A Helical Minibinder Against a MarR Family Transcriptional Regulator

A single phenylalanine stands out on the target's surface, because five side chains from the binder converge on it. The target is a MarR family transcriptional regulator from Bifidobacterium, a member of a large family of DNA-binding proteins. Every structure described here, and every verdict on binding, was computed from a model; nothing was measured.

Target sequence: MTDLRRSEDVERDVRIMQKYMAFQSEFAKKMSARRNDTGGGNPSLFSLSSRGQGRIVSLLRERGSMSQRELAQELHVQPQSTSEMVHKLERKGLIQRTRSDYDARVFVVRLTDAGAELAEGMLRTKPMLLNVLTDEEKLQFEHVLDKLLDAIETGGVID

Starting binder, 65 residues: SSLEKVILFFLSSFFKNFISSIDDDDDDDIDDLRRIFSKLINFLKDEGFLDGFDDDEINAMKNAL

The two are predicted to dock like this:
């Protein structure tokens, strides 16, 4: 009974985590679709969210550091576009340029402490939050996520 | 309650992180995000998930983004 109950607790927490991720993904998708429909001249964050600045942060979290050439290759974009995104992230204080340990003439990009906190916050906020909820409150939170996802998918909250 | 605080923290943190990742040149996109945040807060209030907060607290949350 105790072991089965703990397995069900883990499955519930994983299910809640999956719904949180689904909300993030669908929100980004809907915002990108909105921007494309308006035909804006400047690529917005929403049209670049899966390929652009947000993806650079995610790649650097996974890899530690990367050259701008490696970033351009992973993003499937031209090096000039990568340089602009790196500059914007650097201006925001989320990344920094350092010299490579292997070739001091080569600069690589890595997350600052602020960039690492942003990356961690997006992926780890839910474990800390779930620790403060009772089992009943977790089920209610799951229901809230269901309602939020439905609201952005069908409810017209995102025009 | 703990649930209501977690809901608001979760949503606020999501929107703050999303805004932090966008281009400074896209003020219209930032305004859109603030509008959508307010709509989601209103939706949650209308569904009864924020009954522990009064209108002044709800408005303060909408304006804090």
């Amino acid at each position: 009974m105790t072991d089965l109950r703990r397995s069900e607790d883990v499955e519930r927490d994983v299910r809640i985590m999956q719904k949180y991720m689904a909300f993030q993904s669908e929100f980004a998708k809907k915002m990108s679709a909105r921007r494309n429909d308006t035909g804006g001249g400047n690529p917005s964050l929403f049209s670049l969210s899966s390929r652009g600045q947000g993806r650079i942060v995610s790649l650097l979290r996974e890899r530690g550091s990367m050259s701008q050439r490696e970033l351009a290759q992973e993003l499937h974009v031209q090096p000039q576009s990568t340089s602009e995104m790196v500059h914007k992230l650097e201006r925001k204080g989320l990344i920094q340029r350092t010299r490579s340990d292997y070739d001091a003439r080569v600069f690589v990009v890595r997350l600052t402490d602020a960039g690492a906190e942003l990356a961690e916050g997006m992926l780890r906020t839910k474990p800390m939050l779930l620790n403060v909820l009772t089992d009943e409150e977790k089920l209610q939170f799951e229901h809230v996520l269901d309602k939020l996802l439905d609201a952005i998918e069908t409810g017209g909250v995102i025009d | 309650s703990s649930l209501e605080k977690v809901i608001l923290f979760f949503l606020s943190s999501f929107f703050k992180n999303f805004i932090s990742s966008i281009d400074d040149d896209d003020d219209d996109d930032i305004d859109d995000l603030r509008r959508i945040f307010s709509k989601l807060i209103n939706f949650l209030k209308d569904e009864g998930f924020l009954d522990g907060f009064d209108d002044d607290e709800i408005n303060a949350m909408k304006n804090a983004l």

The phenylalanine is Phe27 of the target, and in the starting model it met Phe14, Phe15 and Phe18 from the binder's helix 1 and Leu33 and Ile36 from helix 2. Around it lay more greasy surface: Tyr20, Phe23 and Met31 nearby, and Leu129, Phe141, Leu148 and Ile158 further out. The rim was largely basic, with Arg34, Arg35, Lys88 and Lys147, and the binder faced it with acidic residues. Each variant below was built on the current lead, the best design so far by prediction, and replaced it only where the text says so.

The first variant, N17S, changed a residue late in helix 1. Asn17 had packed against the target's Met122. The substitution was predicted to be tolerated, with essentially no change. Ser17 made no lasting contact with the target, which suggests that the touch on Met122 had contributed little.

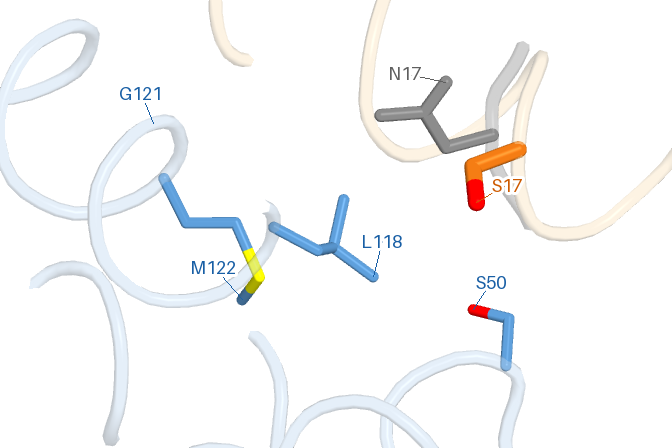
Close-up of N17S near target residues Leu118 and Met122, with the old side chain in gray, the new one in orange and the target in blue. In every panel, a dashed line is a polar contact in that particular model; the text follows the consensus of the predictions, so the two can differ.

The next variant joined I22D + I36V. Ile22, in the loop after helix 1, had packed on Leu45 while its backbone hydrogen-bonded to Lys92; Ile36, in helix 2, had packed on Phe27, Met31 and Ile158. Together the substitutions were predicted to be damaging. Val36 kept all three of its partners, whereas Asp22 lost both of its own and only grazed Lys88. The loss at position 22 is therefore the likelier cause, though the pair was not separated.

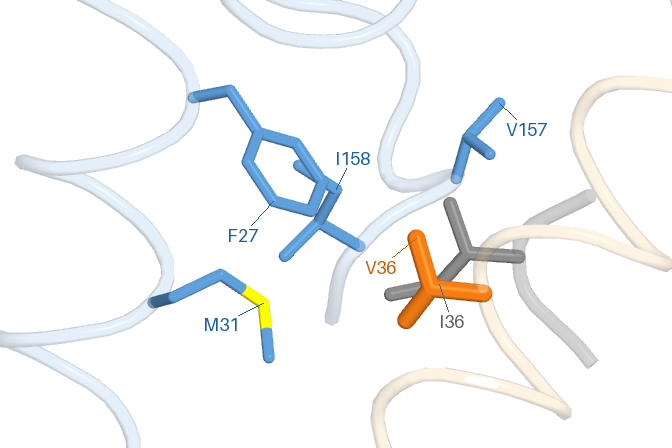
Close-up of I36V beside target residues Phe27, Met31, Val157 and Ile158.

F14E altered the middle of helix 1, where Phe14 had lain against Phe23, Gln24 and Phe27 of the target. The modelled interface deteriorated severely, and no reliable placement of the binder emerged, so no new contacts can be read. A likely reason is that a negatively charged side chain is poorly suited to a pocket lined by two phenylalanines.

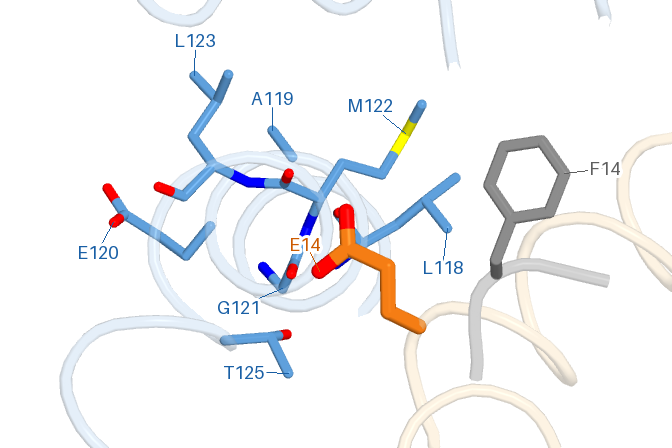
Close-up of F14E, laid onto the earlier design's pose, with target residues Met122 and Thr125 among those drawn.

L33V shortened a side chain near the start of helix 2; Leu33 had packed on Phe27. This substitution was predicted to be advantageous, and the variant became the current lead. Val33 itself only brushed Met31, while the binder's Phe14 gained contact with Tyr20. The contacts do not clearly explain the gain, since position 33 appeared to touch less than before.

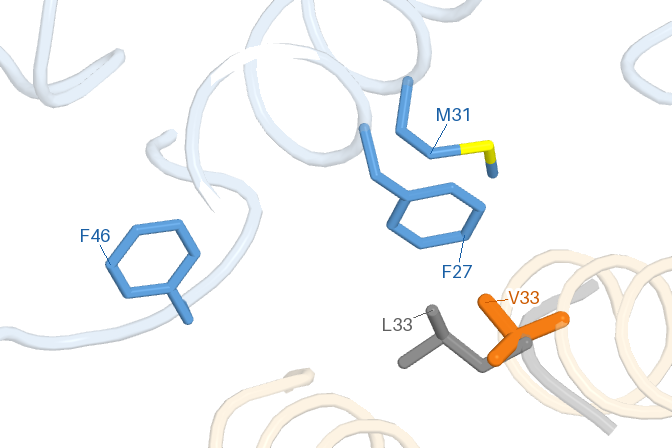
Close-up of L33V beside target residues Phe27, Met31 and Phe46.

S2N lay at the very beginning of helix 1, where Ser2 had made only light contact with Val132, Leu133 and Glu137. The prediction was neutral. Asn2 grazed the same three residues, and elsewhere Phe49 of the binder lost its packing on Lys147. One polar side chain had replaced another at the margin, which probably accounts for the small effect.

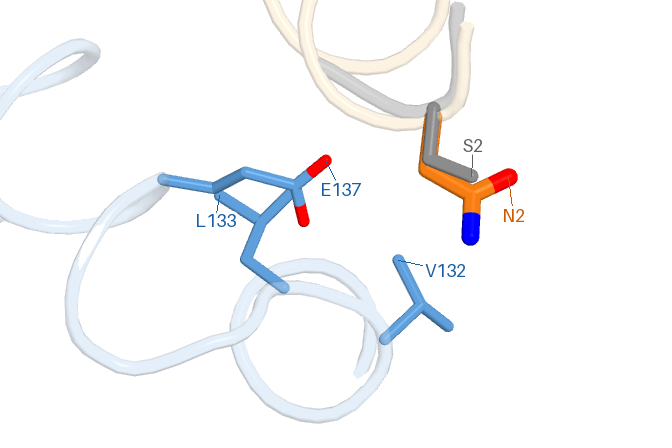
Close-up of S2N beside target residues Val132, Leu133 and Glu137.

The variant I36A + F53Y again changed helix 2, where Ile36 had packed on Phe27, Met31 and Ile158, along with a loop residue, Phe53, that had no steady contact with the target. The modelled interface improved, and this variant became the current lead, now carrying L33V, I36A and F53Y. Ala36 still met Phe27 and Ile158 but let go of Met31; Tyr53 remained free of the target. Nearby, Leu40 gained Ile158, and the Lys39 side chain hydrogen-bonded to the backbone of Asp159. The binder's Asp32 lost its salt bridge with Arg34. The smaller side chain at 36 may have let its neighbours settle closer, but the two substitutions were never tested apart.

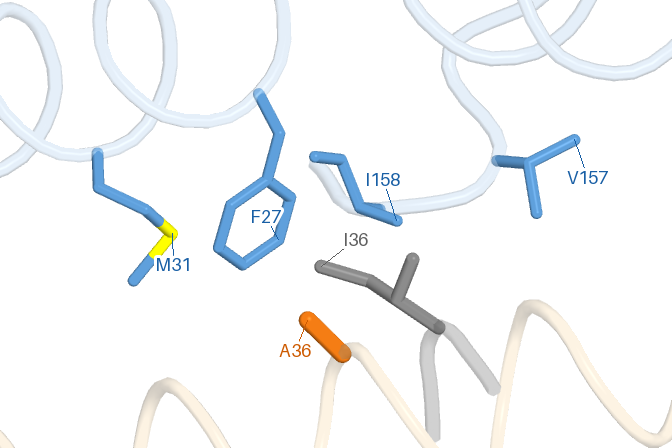
Close-up of I36A beside target residues Phe27, Met31, Val157 and Ile158.

D29P + L40M followed, both in helix 2. Asp29 had formed a salt bridge with the target's Arg35, and Leu40 had packed on Phe23, Leu148, Ile152 and Ile158. The combination was predicted to be damaging. Pro29 touched nothing steadily, while Met40 stayed well buried, exchanging Ile158 for Phe27 and Val157. Losing the charge pairing with Arg35 is a plausible cause, but the joint test cannot settle it.

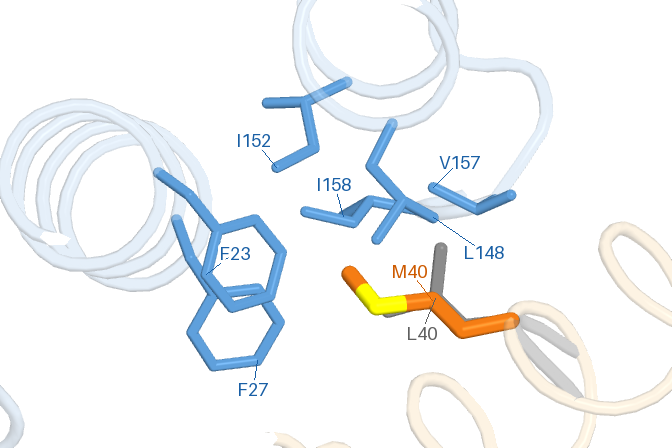
Close-up of L40M beside target residues Phe23, Phe27, Leu148, Ile152, Val157 and Ile158.

F18N replaced an aromatic residue near the end of helix 1. Phe18 had packed on Phe27, Ala28, Met31 and Ser50. The modelled interface deteriorated. Asn18 kept only Phe27, although the binder's Asp32 regained a salt bridge with Arg34. The lost packing is visible, but whether it caused the decline cannot be read from the contacts alone.

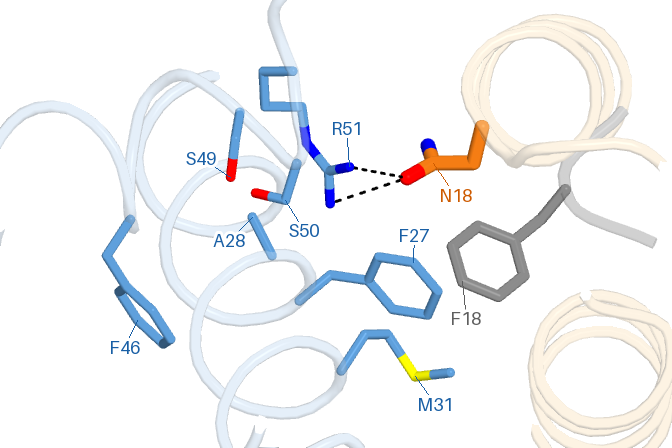
Close-up of F18N beside target residues Phe27, Ala28, Met31 and Ser50.

F10L + L40K touched both helices. Phe10 had packed on Met17, Tyr20, Lys126 and Phe141, with its backbone hydrogen-bonded to Tyr20; Leu40 had packed on Phe23, Leu148, Ile152 and Ile158. The variant was predicted to be severely damaging, and the model gave no dependable pose from which to read contacts. A positive charge at position 40, set against four nonpolar residues, is a likely contributor, yet the share owed to F10L remains unknown.

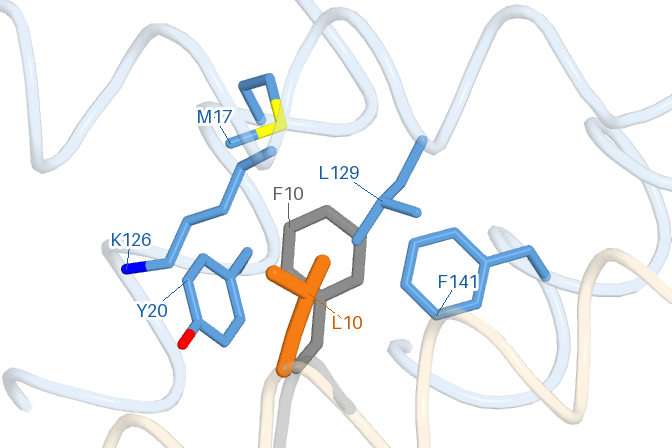
Close-up of F10L, laid onto the earlier design's pose, beside target residues Met17, Tyr20, Lys126, Leu129 and Phe141.

S2N + D26E paired the helix 1 start with the acidic loop between the helices. In the current lead, Ser2 grazed Leu133 and Glu137, and Asp26 had no steady partner. Both changes together were predicted to be tolerated. The Asn2 side chain now hydrogen-bonded to the backbone of Val132, and Glu26 still met nothing. That extra bond brought no predicted gain, perhaps because it sat at the edge.

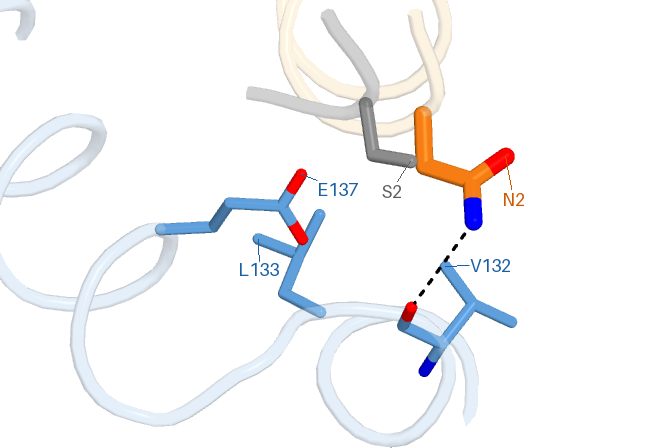
Close-up of S2N, from the variant that also carried D26E, beside target residues Val132, Leu133 and Glu137.

S2N was then tried alone on the same lead, where Ser2 lightly touched Leu133 and Glu137. Again the predicted binding hardly moved. Asn2 grazed those two and Val132, without the hydrogen bond seen in the pair. Position 2 seems to be lightly engaged whichever of these polar residues it holds.

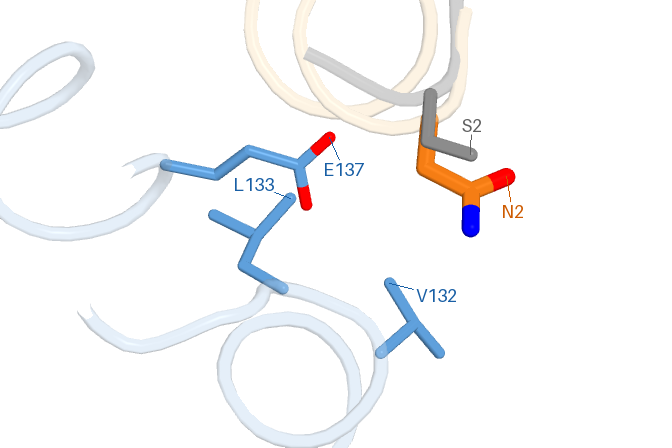
Close-up of S2N alone beside target residues Val132, Leu133 and Glu137.

F18E returned to the end of helix 1, where Phe18 packed on Phe27, Ala28, Met31 and Ser50. This substitution was predicted to be tolerated, leaving the interface about as good as before. Glu18 kept only Phe27, just as Asn18 had, and yet the asparagine had been predicted to be damaging. The listed contacts do not explain the difference, so lost packing alone is not a sufficient account of this position.

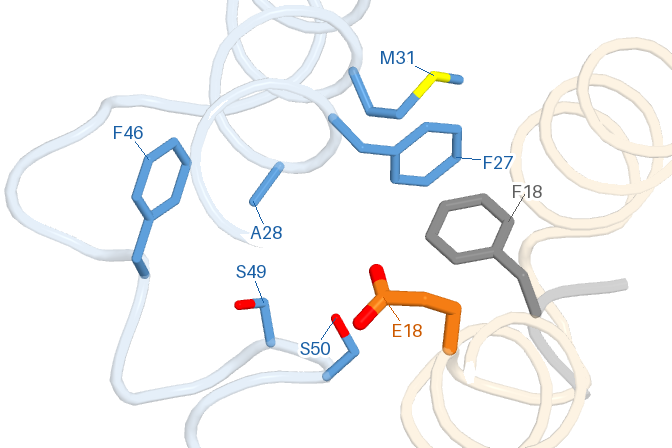
Close-up of F18E beside target residues Phe27, Ala28, Met31 and Ser50.

S2N + F14V combined the helix 1 start with its central aromatic residue. Ser2 had grazed Leu133 and Glu137; Phe14 had packed on Phe23, Gln24 and Phe27. The modelled interface deteriorated. Val14 still reached all three of its partners, and the Asn2 side chain hydrogen-bonded to the backbone of Val132, but Phe10 lost its backbone hydrogen bond to Tyr20. Because S2N alone had been neutral, suspicion falls on F14V: valine is smaller and lacks the aromatic ring, so it probably filled the site less well.

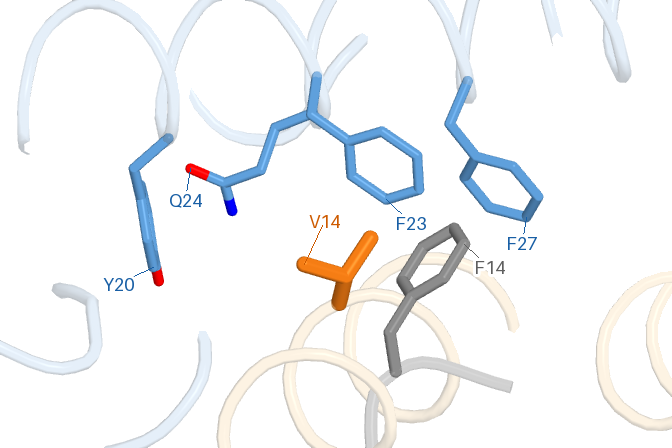
Close-up of F14V beside target residues Tyr20, Phe23, Gln24 and Phe27.

F10Y + F14Y put a hydroxyl on each of two helix 1 rings. Phe10 had packed on Met17, Tyr20, Lys126 and Phe141, with a backbone hydrogen bond to Tyr20, and Phe14 on Phe23, Gln24 and Phe27. The pair was predicted to be tolerated, with no real change. Tyr10 kept Met17, Tyr20, Phe141 and the backbone bond, added Leu129 and Leu130, and its side chain hydrogen-bonded to the backbone of Lys126. Tyr14 kept its three partners and bonded through its side chain to the backbone of Gln24. Retaining both aromatic rings is the likely reason the interface held.

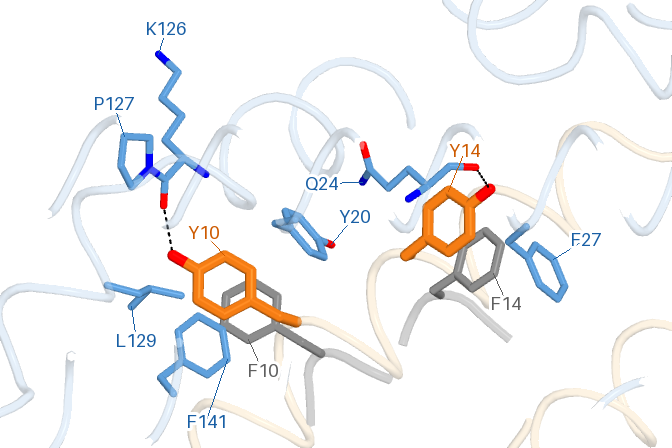
Close-up of F10Y and F14Y beside target residues Tyr20, Gln24, Phe27, Lys126 and Phe141.

D26E, now on its own, lengthened an acidic loop residue that had no steady contact with the target. Its predicted effect was negligible. Glu26 also found no partner, and with the negative charge preserved, little else would be expected to change.

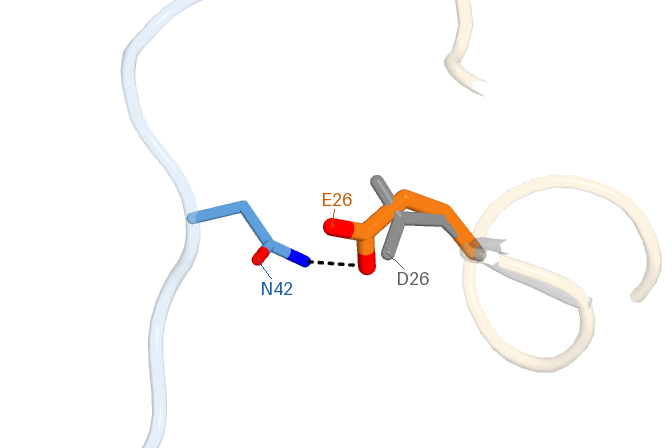
Close-up of D26E near target residue Asn42, with the old binder laid onto the new pose.

S21D + V33K changed the end of helix 1 and the start of helix 2. Ser21 had barely met Ser49, while Val33 in this lead packed on Phe27 and Met31. The variant was predicted to be damaging. Asp21 merely grazed Asn42, and Lys33 lost both nonpolar partners and sat close to Arg35. Two positive charges side by side would be expected to repel, making V33K the stronger suspect, though S21D was not tested separately.

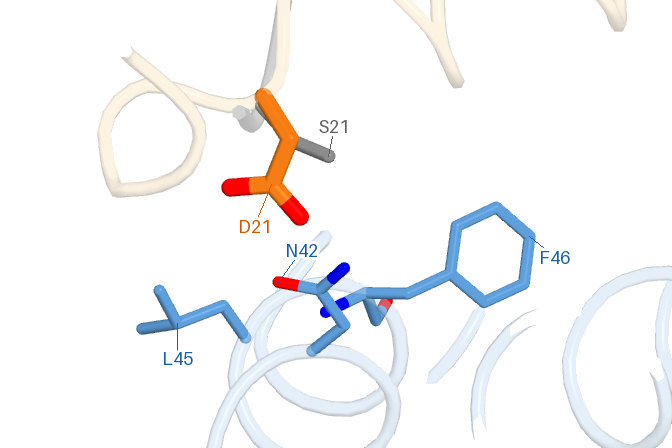
Close-up of S21D near target residues Asn42, Leu45 and Phe46, with the old binder laid onto the new pose.

F14E was repeated on the newer lead, where Phe14 still packed on Phe23, Gln24 and Phe27. Once more the predicted interface collapsed, and no trustworthy pose was available. The changes at positions 33, 36 and 53 had not made an acidic residue acceptable here, which fits the earlier inference about charge against aromatic surface.

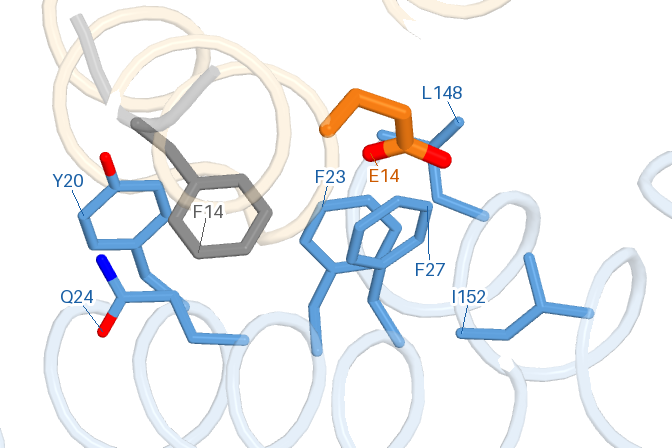
Close-up of F14E, laid onto the earlier design's pose, beside target residues Tyr20, Phe23, Gln24 and Phe27.

F10D put an acidic residue where Phe10 had packed on Met17, Tyr20, Lys126 and Phe141 and hydrogen-bonded to Tyr20 through its backbone. It was predicted to be severely damaging. Asp10 kept that backbone bond and touched Tyr20 and Leu129, but lost Met17, Lys126 and Phe141; Val6 also let go of Phe141. The likely reason is that a small, charged side chain could not replace the broad nonpolar contact of the ring.

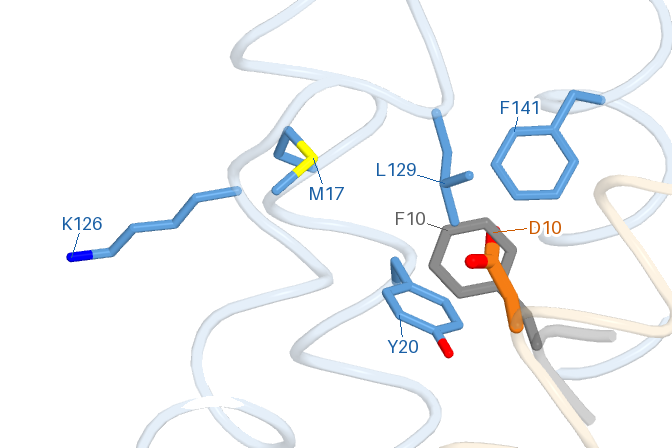
Close-up of F10D beside target residues Met17, Tyr20, Lys126, Leu129 and Phe141.

The overall best design was therefore the lead carrying L33V, I36A and F53Y, predicted to bind better than the starting binder.

Final binder: SSLEKVILFFLSSFFKNFISSIDDDDDDDIDDVRRAFSKLINFLKDEGFLDGYDDDEINAMKNAL

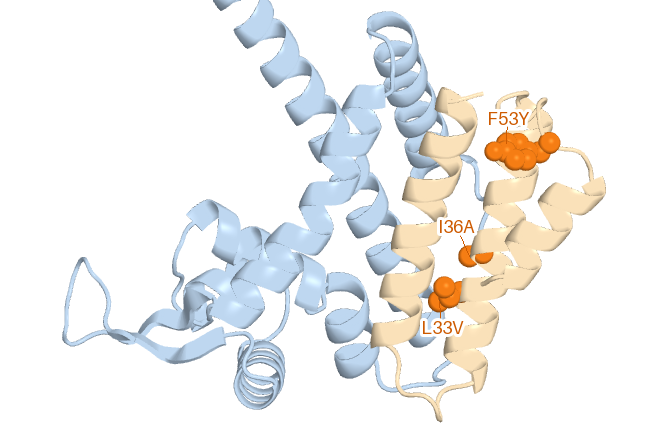
The whole final complex, with the target in pale blue, the binder in pale orange and the side chains that differ from the start as orange spheres.

The predictions favor a binder that lays a nonpolar, aromatic-rich helix along the target's Tyr20, Phe23, Phe27 and Phe141. Positions 10 and 14 carry much of that interface. Both are best kept aromatic: tyrosine was tolerated when placed at both together, an acidic residue was severely damaging at either, and valine at 14 was probably too small. Position 18 is harder to read, since glutamate was tolerated and asparagine was not.

On helix 2, modest nonpolar side chains are favored where it meets Phe27. Valine at 33 was advantageous by itself; alanine at 36 came with a gain, shared with F53Y. Position 40 calls for a nonpolar residue facing Phe23, Leu148 and Ile152. Lysine at 33 or 40 is best avoided, although each was tested only alongside another substitution.

At the basic rim, acidic residues are sensible partners: in the final model Asp29 and Asp32 pair with Arg35, and Glu47 with Lys147. Only Asp29 among them was varied, and not alone. In the loop, a nonpolar residue at 22 looks safer than an acidic one, with the same reservation. Positions 2, 17 and 26 tolerated the small polar or charge-preserving changes tried, so they offer freedom more than predicted gain. Whether any of these designs binds in reality remains unknown.